The starting design is a nanobody that sits against two helices and a neighbouring loop of its target, a UPF0033 domain-containing protein from Gammaproteobacteria. Every structure and binding effect here is predicted by computation, not measured in a laboratory.

Target: MSHQTLDMSGHNCPMPILKTKQALTAMNAKDTIEVICTDKGSTKDFIAFCNQTGNALISHSDQDNHFIFHIEKS

Starting binder: QVQLVESGGGLVQAGASLRLSCAASGSFDPDDIAAVGWYRQAPGKQRELVAAIIVFIGPINYADSVKGRFTISRDRAKNMVYLQMNSLKPEDTAVYYCNFIEEIEHELYESWGQGTQVTVSS

In silico complex, binder last:
């Protein structure tokens, strides 16, 4: 079980989603990734992404235009 | 590499419709396209998303300001992406850019067109 952080600050739709998909492809089940975003649409994007791919959105936060998503590979 | 040419812009009155076209050419595999989209930039504003198709996500991503009025579509066989713009408003005035993103061996490559001007008069 491993954990990694992916910083997508300054990137807009769809780059954070595409990079997260790439990272998850290389991960094992139960591994986790934290994704950092600054795009205001990120929460909607990551909810849709996790629903479509079956990965768990464990938590997310929004503080001062920074959005952080904690995702577990299913 | 993908080369993009936008067309269909122009000057129209509020309430009119326009259809933008984006022709993709060059040496690329359509299966490598991970996302296609339309973005716009008005004078003095940052470039903003209008609509994007992300291949593995079912719902199409529209900006709230255009939802219900604009429709993005893709003709994969013709390597075309379209933006149907209905009920145009003066605030839709901007340069509209087409964007393709290729995913090749875990690398992402963005291609942008030169843009097409859309001007909506009141």
């Amino acid at each position: 079980m491993s954990h990694q952080t992916l910083d997508m600050s300054g990137h807009n739709c769809p780059m954070p989603i595409l990079k997260t998909k790439q990272a998850l492809t290389a991960m094992n089940a139960k591994d986790t990734i934290e994704v950092i975003c600054t795009d205001k649409g990120s929460t909607k994007d990551f909810i849709a992404f996790c629903n479509q791919t079956g990965n768990a959105l464990i938590s997310h936060s929004d503080q001062d235009n920074h959005f952080i998503f904690h995702i577990e590979k299913s | 590499q993908v080369q993009l040419v936008e067309s269909g812009g122009g000057l129209v009155q509020a309430g009119a419709s326009l259809r933008l076209s984006c022709a993709a050419s060059g040496s690329f595999d359509p299966d490598d396209i991970a996302a296609v989209g339309w973005y716009r930039q008005a004078p003095g504003k940052q470039r903003e998303l209008v609509a994007a198709i992300i291949v593995f996500i079912g719902p199409i991503n529209y900006a709230d300001s255009v939802k219900g009025r604009f429709t993005i579509s893709r003709d994969r066989a013709k390597n075309m992406v379209y933006l149907q713009m209905n009920s145009l408003k003066p605030e839709d005035t901007a340069v509209y850019y087409c964007n393709f993103i290729e995913e090749i061996e875990h690398e992402l490559y963005e291609s942008w067109g030169q843009g097409t001007q859309v001007t909506v008069s009141s």

Numbering is sequential along each chain, not by an antibody scheme. In the binder's CDR2, I54, F56 and I57 cover a nonpolar patch of target P14, I17, L18 and F49. In CDR1, A34 meets target L18 and A35 meets target P14. In CDR3, I101 and L108 lie over target M15 and L18, while E103 forms a salt bridge with target K21. The framework reaches target C13.

Each mutant is built from the reference, the best design so far, and its changes carry forward only if it improves on that design.

## Mutant 1: positions 106 and 110

We begin with H106→L/E110→D. The backbone of H106 hydrogen-bonds to target Q22, and E110 rests on target M15. The prediction flags this pair as probably indistinguishable from the reference. L106 keeps the bond, as a backbone interaction allows, while the shorter D110 leaves the target, suggesting that its M15 contact matters little.

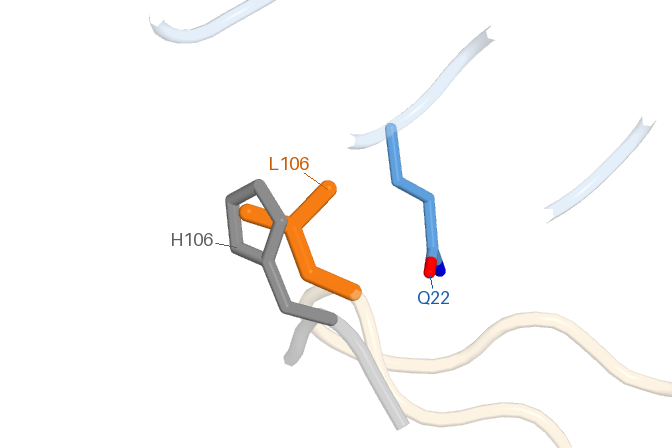
H106→L beside target Q22, with the old side chain gray, the new one orange and target residues blue. These views use one predicted model apiece and draw its polar contacts as dashes; the description keeps to bonds found in a majority of the models.

## Mutant 2: positions 34 and 101

A34 touches target L18, and I101 spans target P14, M15 and L18. If the binder is given A34→Y/I101→M, it is expected to bind far worse. The complex cannot be modelled with confidence, so no contacts are available to explain the loss.

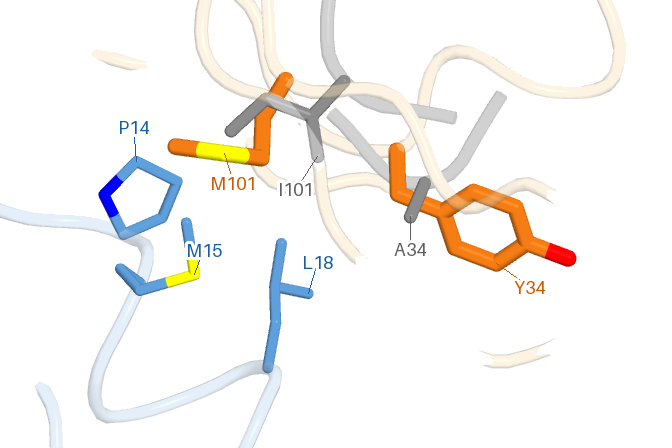
A34→Y/I101→M with target P14, M15 and L18.

## Mutant 3: positions 101 and 106

I101→L/H106→N alters the same isoleucine and the residue bonded to target Q22. Versus the reference, it is predicted to bind worse. N106 keeps the backbone bond, and L101 holds target P14 and L18 but loses M15. Leucine branches farther from the backbone than isoleucine and may fit less well.

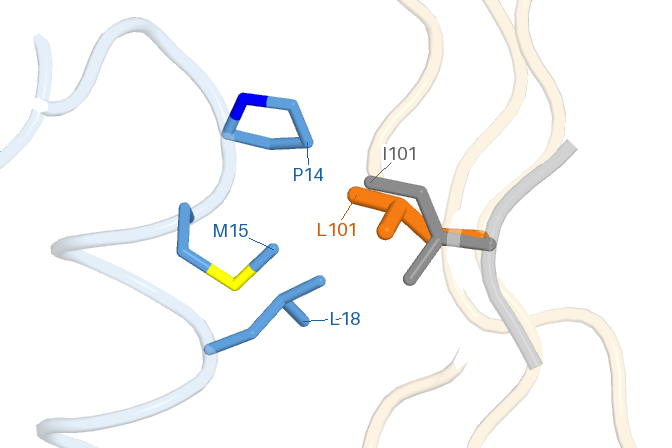
I101→L with target P14, M15 and L18.

## Mutant 4: positions 57 and 101

I57→A/I101→Y shrinks a side chain on target F49 and enlarges the one over target P14, M15 and L18. As modelled, this pair is probably looser than the reference. A57 only grazes target F49 and Q52, while Y101 keeps isoleucine's partners. Lost nonpolar contact at 57 is a plausible cause, though the tyrosine may contribute.

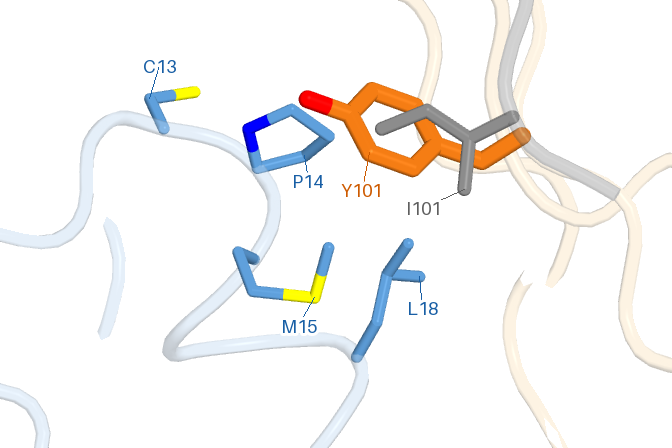
I101→Y with target C13, P14, M15 and L18.

## Mutant 5: positions 59 and 106

P59 only brushes target Q52, and H106 bonds to target Q22. Given P59→T/H106→L, the binder is predicted to bind better, and this becomes the reference. T59 lies against target K44 and hydrogen-bonds to D45. L106 keeps the backbone bond and reaches target T25. Binder I54 and I57 also gain target D45, although E103 loses target Q22. Either threonine's hydroxyl or leucine's added surface could explain the gain.

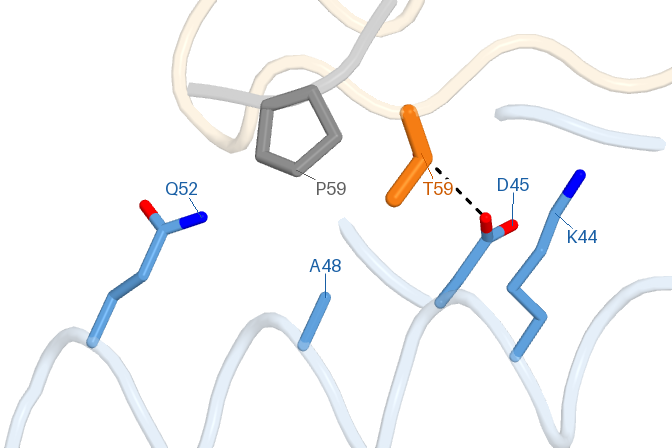
P59→T with target K44, D45, A48 and Q52.

## Mutant 6: positions 56 and 60

F56 contacts target I17, L18, K21 and F49, and the backbone of I60 bonds to target K44. Versus the reference, F56→L/I60→E is expected to bind about equally well. L56 retains only target K21, and E60 keeps the bond. Binder I57 picks up target I17, perhaps compensating for the missing ring.

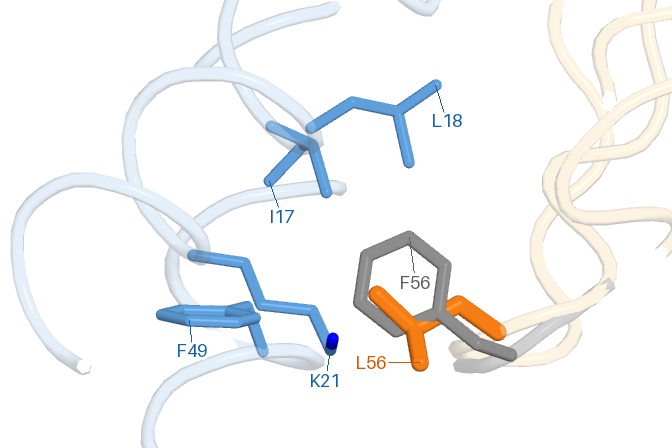
F56→L with target I17, L18, K21 and F49.

## Mutant 7: positions 34 and 36

In A34→D/V36→M, the old alanine skims target L18 and the valine has no stable target contact. The prediction flags the pair as probably no different from the reference. D34 meets target L18 and forms a salt bridge with K21, while M36 stays uninvolved. The cost of stripping water from the charges may cancel the bridge's benefit.

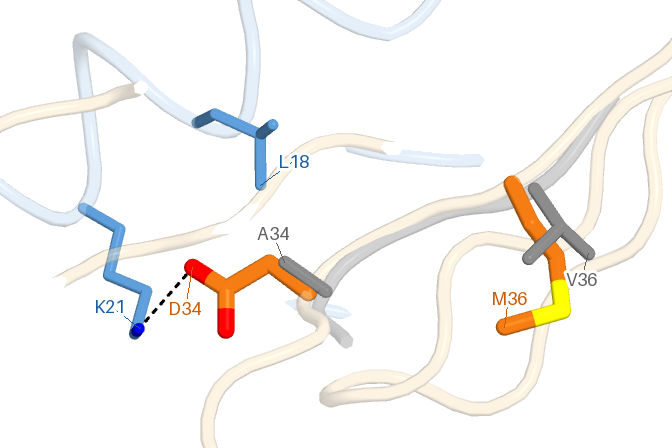
A34→D/V36→M with target L18 and K21.

## Mutant 8: positions 52 and 101

A52 just reaches target C13, and I101 now sits on target P14 and L18. With A52→W/I101→L, the binder is expected to bind worse. W52 covers target C13 and P14, but binder Y39 and L49 lose their hold on C13, and L101 keeps only P14. The large ring may displace its neighbours, and leucine may again fit poorly.

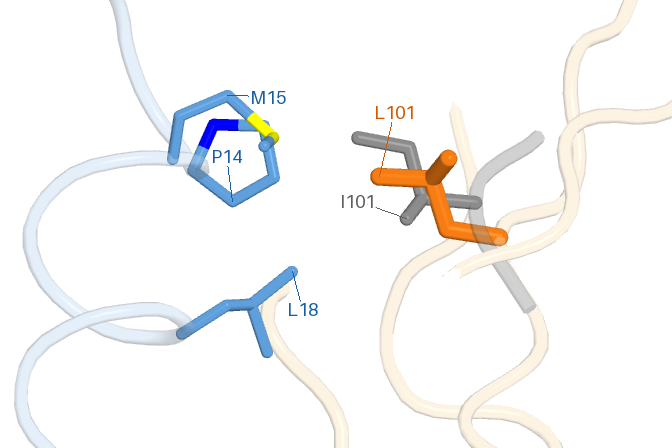
I101→L with target P14, M15 and L18.

## Mutant 9: positions 60 and 108

I60 bonds to target K44 through its backbone, and L108 lies along target L18, K19 and Q22. Versus the reference, I60→M/L108→W is predicted to bind about as well. The bond survives and W108 adds target M15, but binder I101 loses target L18, so gains and losses may balance.

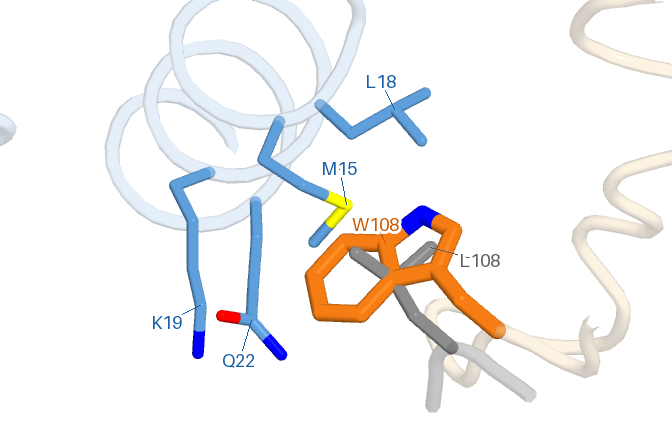
L108→W with target M15, L18, K19 and Q22.

## Mutant 10: positions 35 and 56

A35→W/F56→Y enlarges the alanine on target P14 and adds a hydroxyl to the ring among target I17, L18, K21 and F49. This pair is predicted to be far looser than the reference. Y56 keeps those partners and W35 meets target C13 and P14, but binder I54 loses target C13, P14 and I17. Tryptophan may crowd it out, and the hydroxyl may sit badly in nonpolar surroundings.

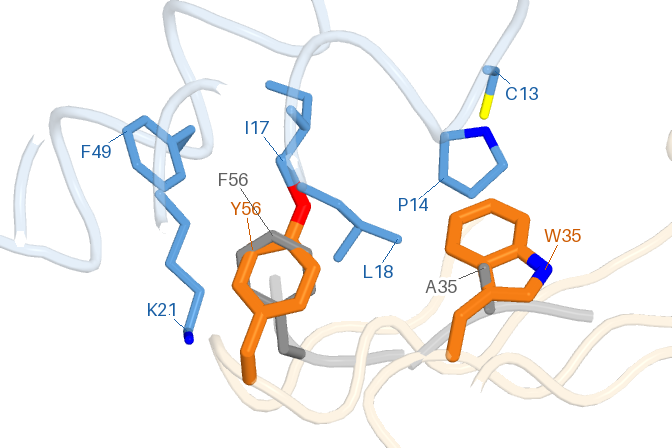
A35→W/F56→Y with target C13, P14, I17, L18, K21 and F49.

## Mutant 11: positions 35 and 108

A35 rests on target P14, and L108 on target L18, K19 and Q22. If the binder is given A35→V/L108→F, it is expected to bind better, so both changes enter the reference. V35 reaches target L18 as well as P14, and F108 holds L18 and Q22. Hydrogen bonds from binder Y39 and I57 disappear, suggesting that a snugger nonpolar fit around target L18 outweighs them.

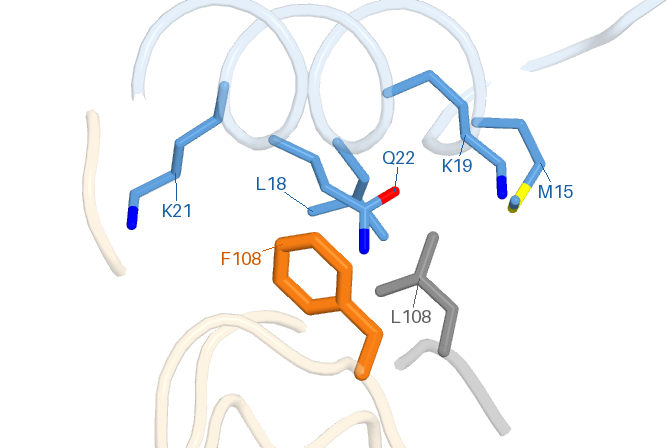
L108→F with target M15, L18, K19, K21 and Q22.

## Mutant 12: positions 54 and 56

I54 covers target C13, P14 and I17, beside F56 on target I17, L18, K21 and F49. Versus the reference, I54→Y/F56→M is predicted to bind far worse. Y54 adds target D45 and a hydrogen bond to the backbone of P14, while M56 loses target F49. Leucine at 56 lost that contact without evident harm, so strain from the bulky tyrosine is a reasonable suspect.

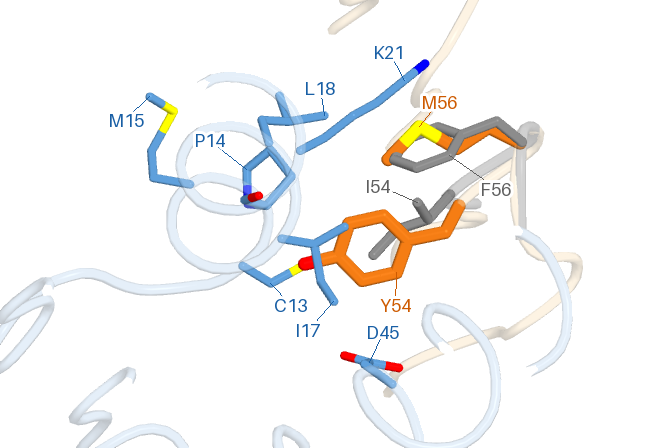
I54→Y/F56→M with target C13, P14, I17, L18, K21 and D45.

## Mutant 13: positions 103 and 106

E103→R/L106→F replaces the salt-bridge partner of target K21 and the leucine at target Q22 and T25. The prediction flags it as probably looser than the reference. F106 preserves leucine's contacts, but R103 puts a positive charge beside the target lysine. Trading attraction for repulsion is the likely cost.

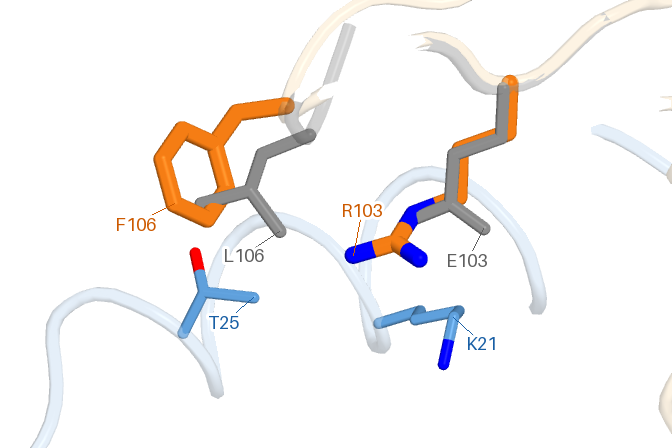
E103→R/L106→F with target K21 and T25.

## Mutant 14: positions 103 and 108

E103 pairs with target K21, and F108 contacts target L18 and Q22. Given E103→D/F108→W, the binder is predicted to bind much as before. D103 keeps the salt bridge, suggesting that charge matters more than length. W108 adds target M15 and K19, but binder V35 loses target L18.

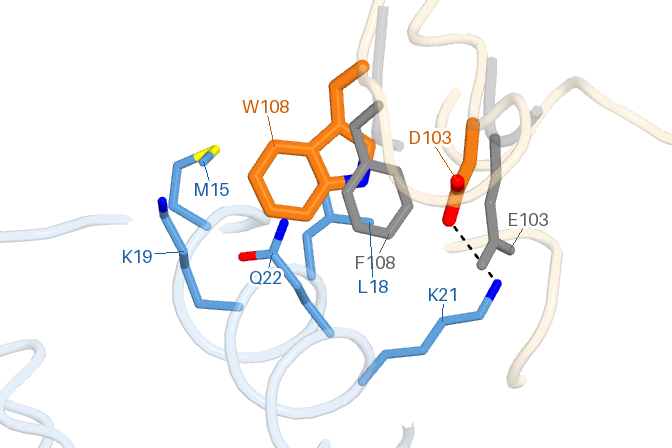
E103→D/F108→W with target M15, L18, K19, K21 and Q22.

## Mutant 15: positions 56 and 101

F56 nestles among target I17, L18, K21 and F49, and I101 touches target L18. Versus the reference, F56→Y/I101→V is expected to bind far worse. Y56 loses target I17 and L18, and the shorter V101 hardly reaches L18. Together they probably leave the nonpolar patch poorly covered.

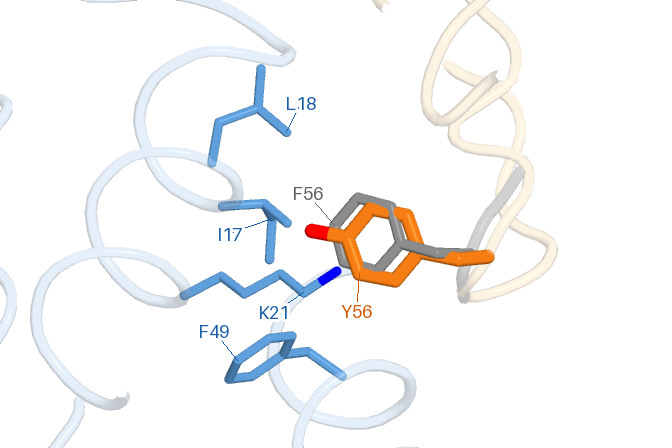
F56→Y with target I17, L18, K21 and F49.

## Mutant 16: positions 52 and 106

A52→N/L106→Y alters the alanine near target C13 and the leucine at target Q22 and T25. As modelled, this pair is probably tighter than the reference and replaces it. N52 only grazes target C13 and P14, and Y106 keeps leucine's contacts. Binder N61 gains a hydrogen bond to target K44, which may help, but I54 loses target C13 and I17. The contacts do not clearly explain the gain.

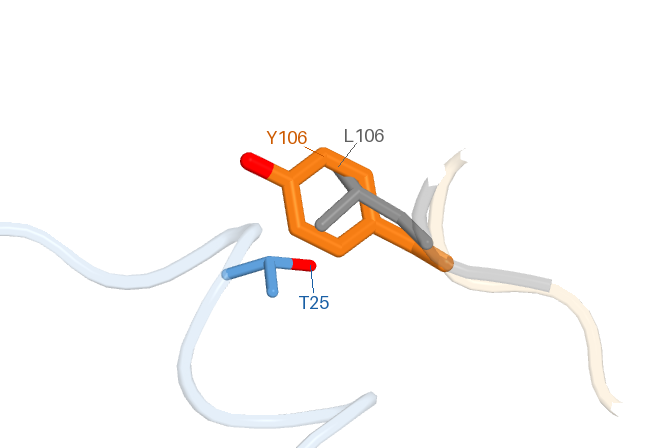
L106→Y with target T25.

## Mutant 17: positions 52 and 108

N52 lightly touches target C13 and P14, and F108 rests on target L18. If both revert through N52→A/F108→L, the binder is expected to bind far worse. A52 stays near target C13, and L108 still meets L18. Binder I54 regains its contacts, but N61 loses target K44 and I57 loses target I17. The asparagine may help arrange CDR2, or the ring may cover L18 better.

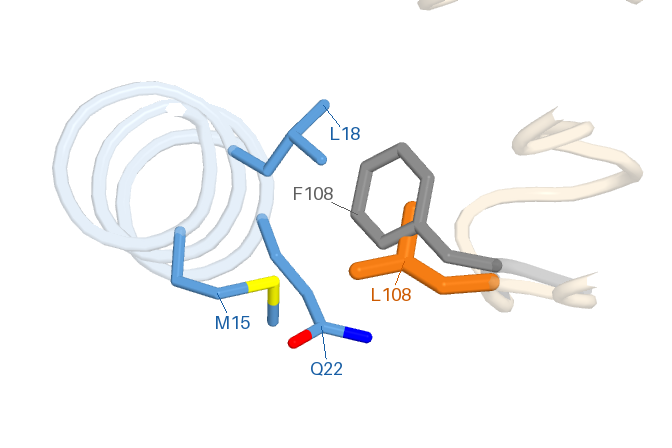
F108→L with target M15, L18 and Q22.

## What the target wants

The best design is mutant 16, which carries A35→V/A52→N/P59→T/H106→Y/L108→F. It is predicted to bind far better than the start, with a confidently modelled interface.

Final binder: QVQLVESGGGLVQAGASLRLSCAASGSFDPDDIAVVGWYRQAPGKQRELVANIIVFIGTINYADSVKGRFTISRDRAKNMVYLQMNSLKPEDTAVYYCNFIEEIEYEFYESWGQGTQVTVSS

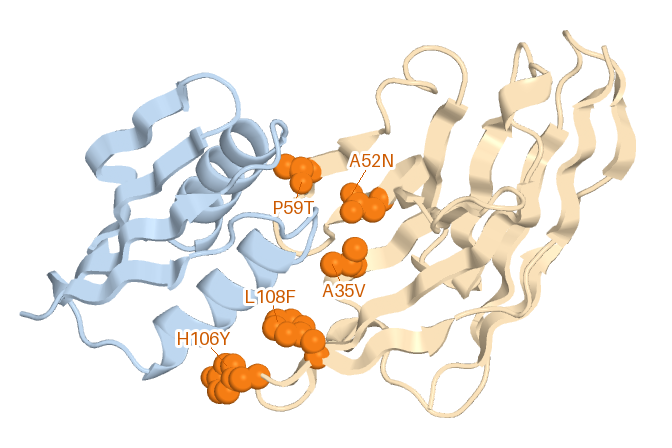
The final complex, with the target pale blue, the binder pale orange and side chains that differ from the start as orange spheres.

Because the changes come in pairs, preferences at single positions remain inferences. The predictions favor a fitted nonpolar core, with binder V35, I54, F56, I57, I101 and F108 covering target P14, I17, L18 and F49.

Around that core, they favor polar partners: an acidic side chain at binder 103 for target K21, and T59 and N61 for target K44 and D45, with asparagine at 52 nearby. Binder D64 adds a salt bridge to target K40. Binder positions 60 and 106 bond through their backbones and appear more tolerant, with tyrosine at 106 also meeting target T25.

The predictions argue against tryptophan at binder 35 or 52, tyrosine at 54 or 56, alanine at 57 and a positive charge at 103. They also favor keeping I101, since every mutant that replaces it fares worse.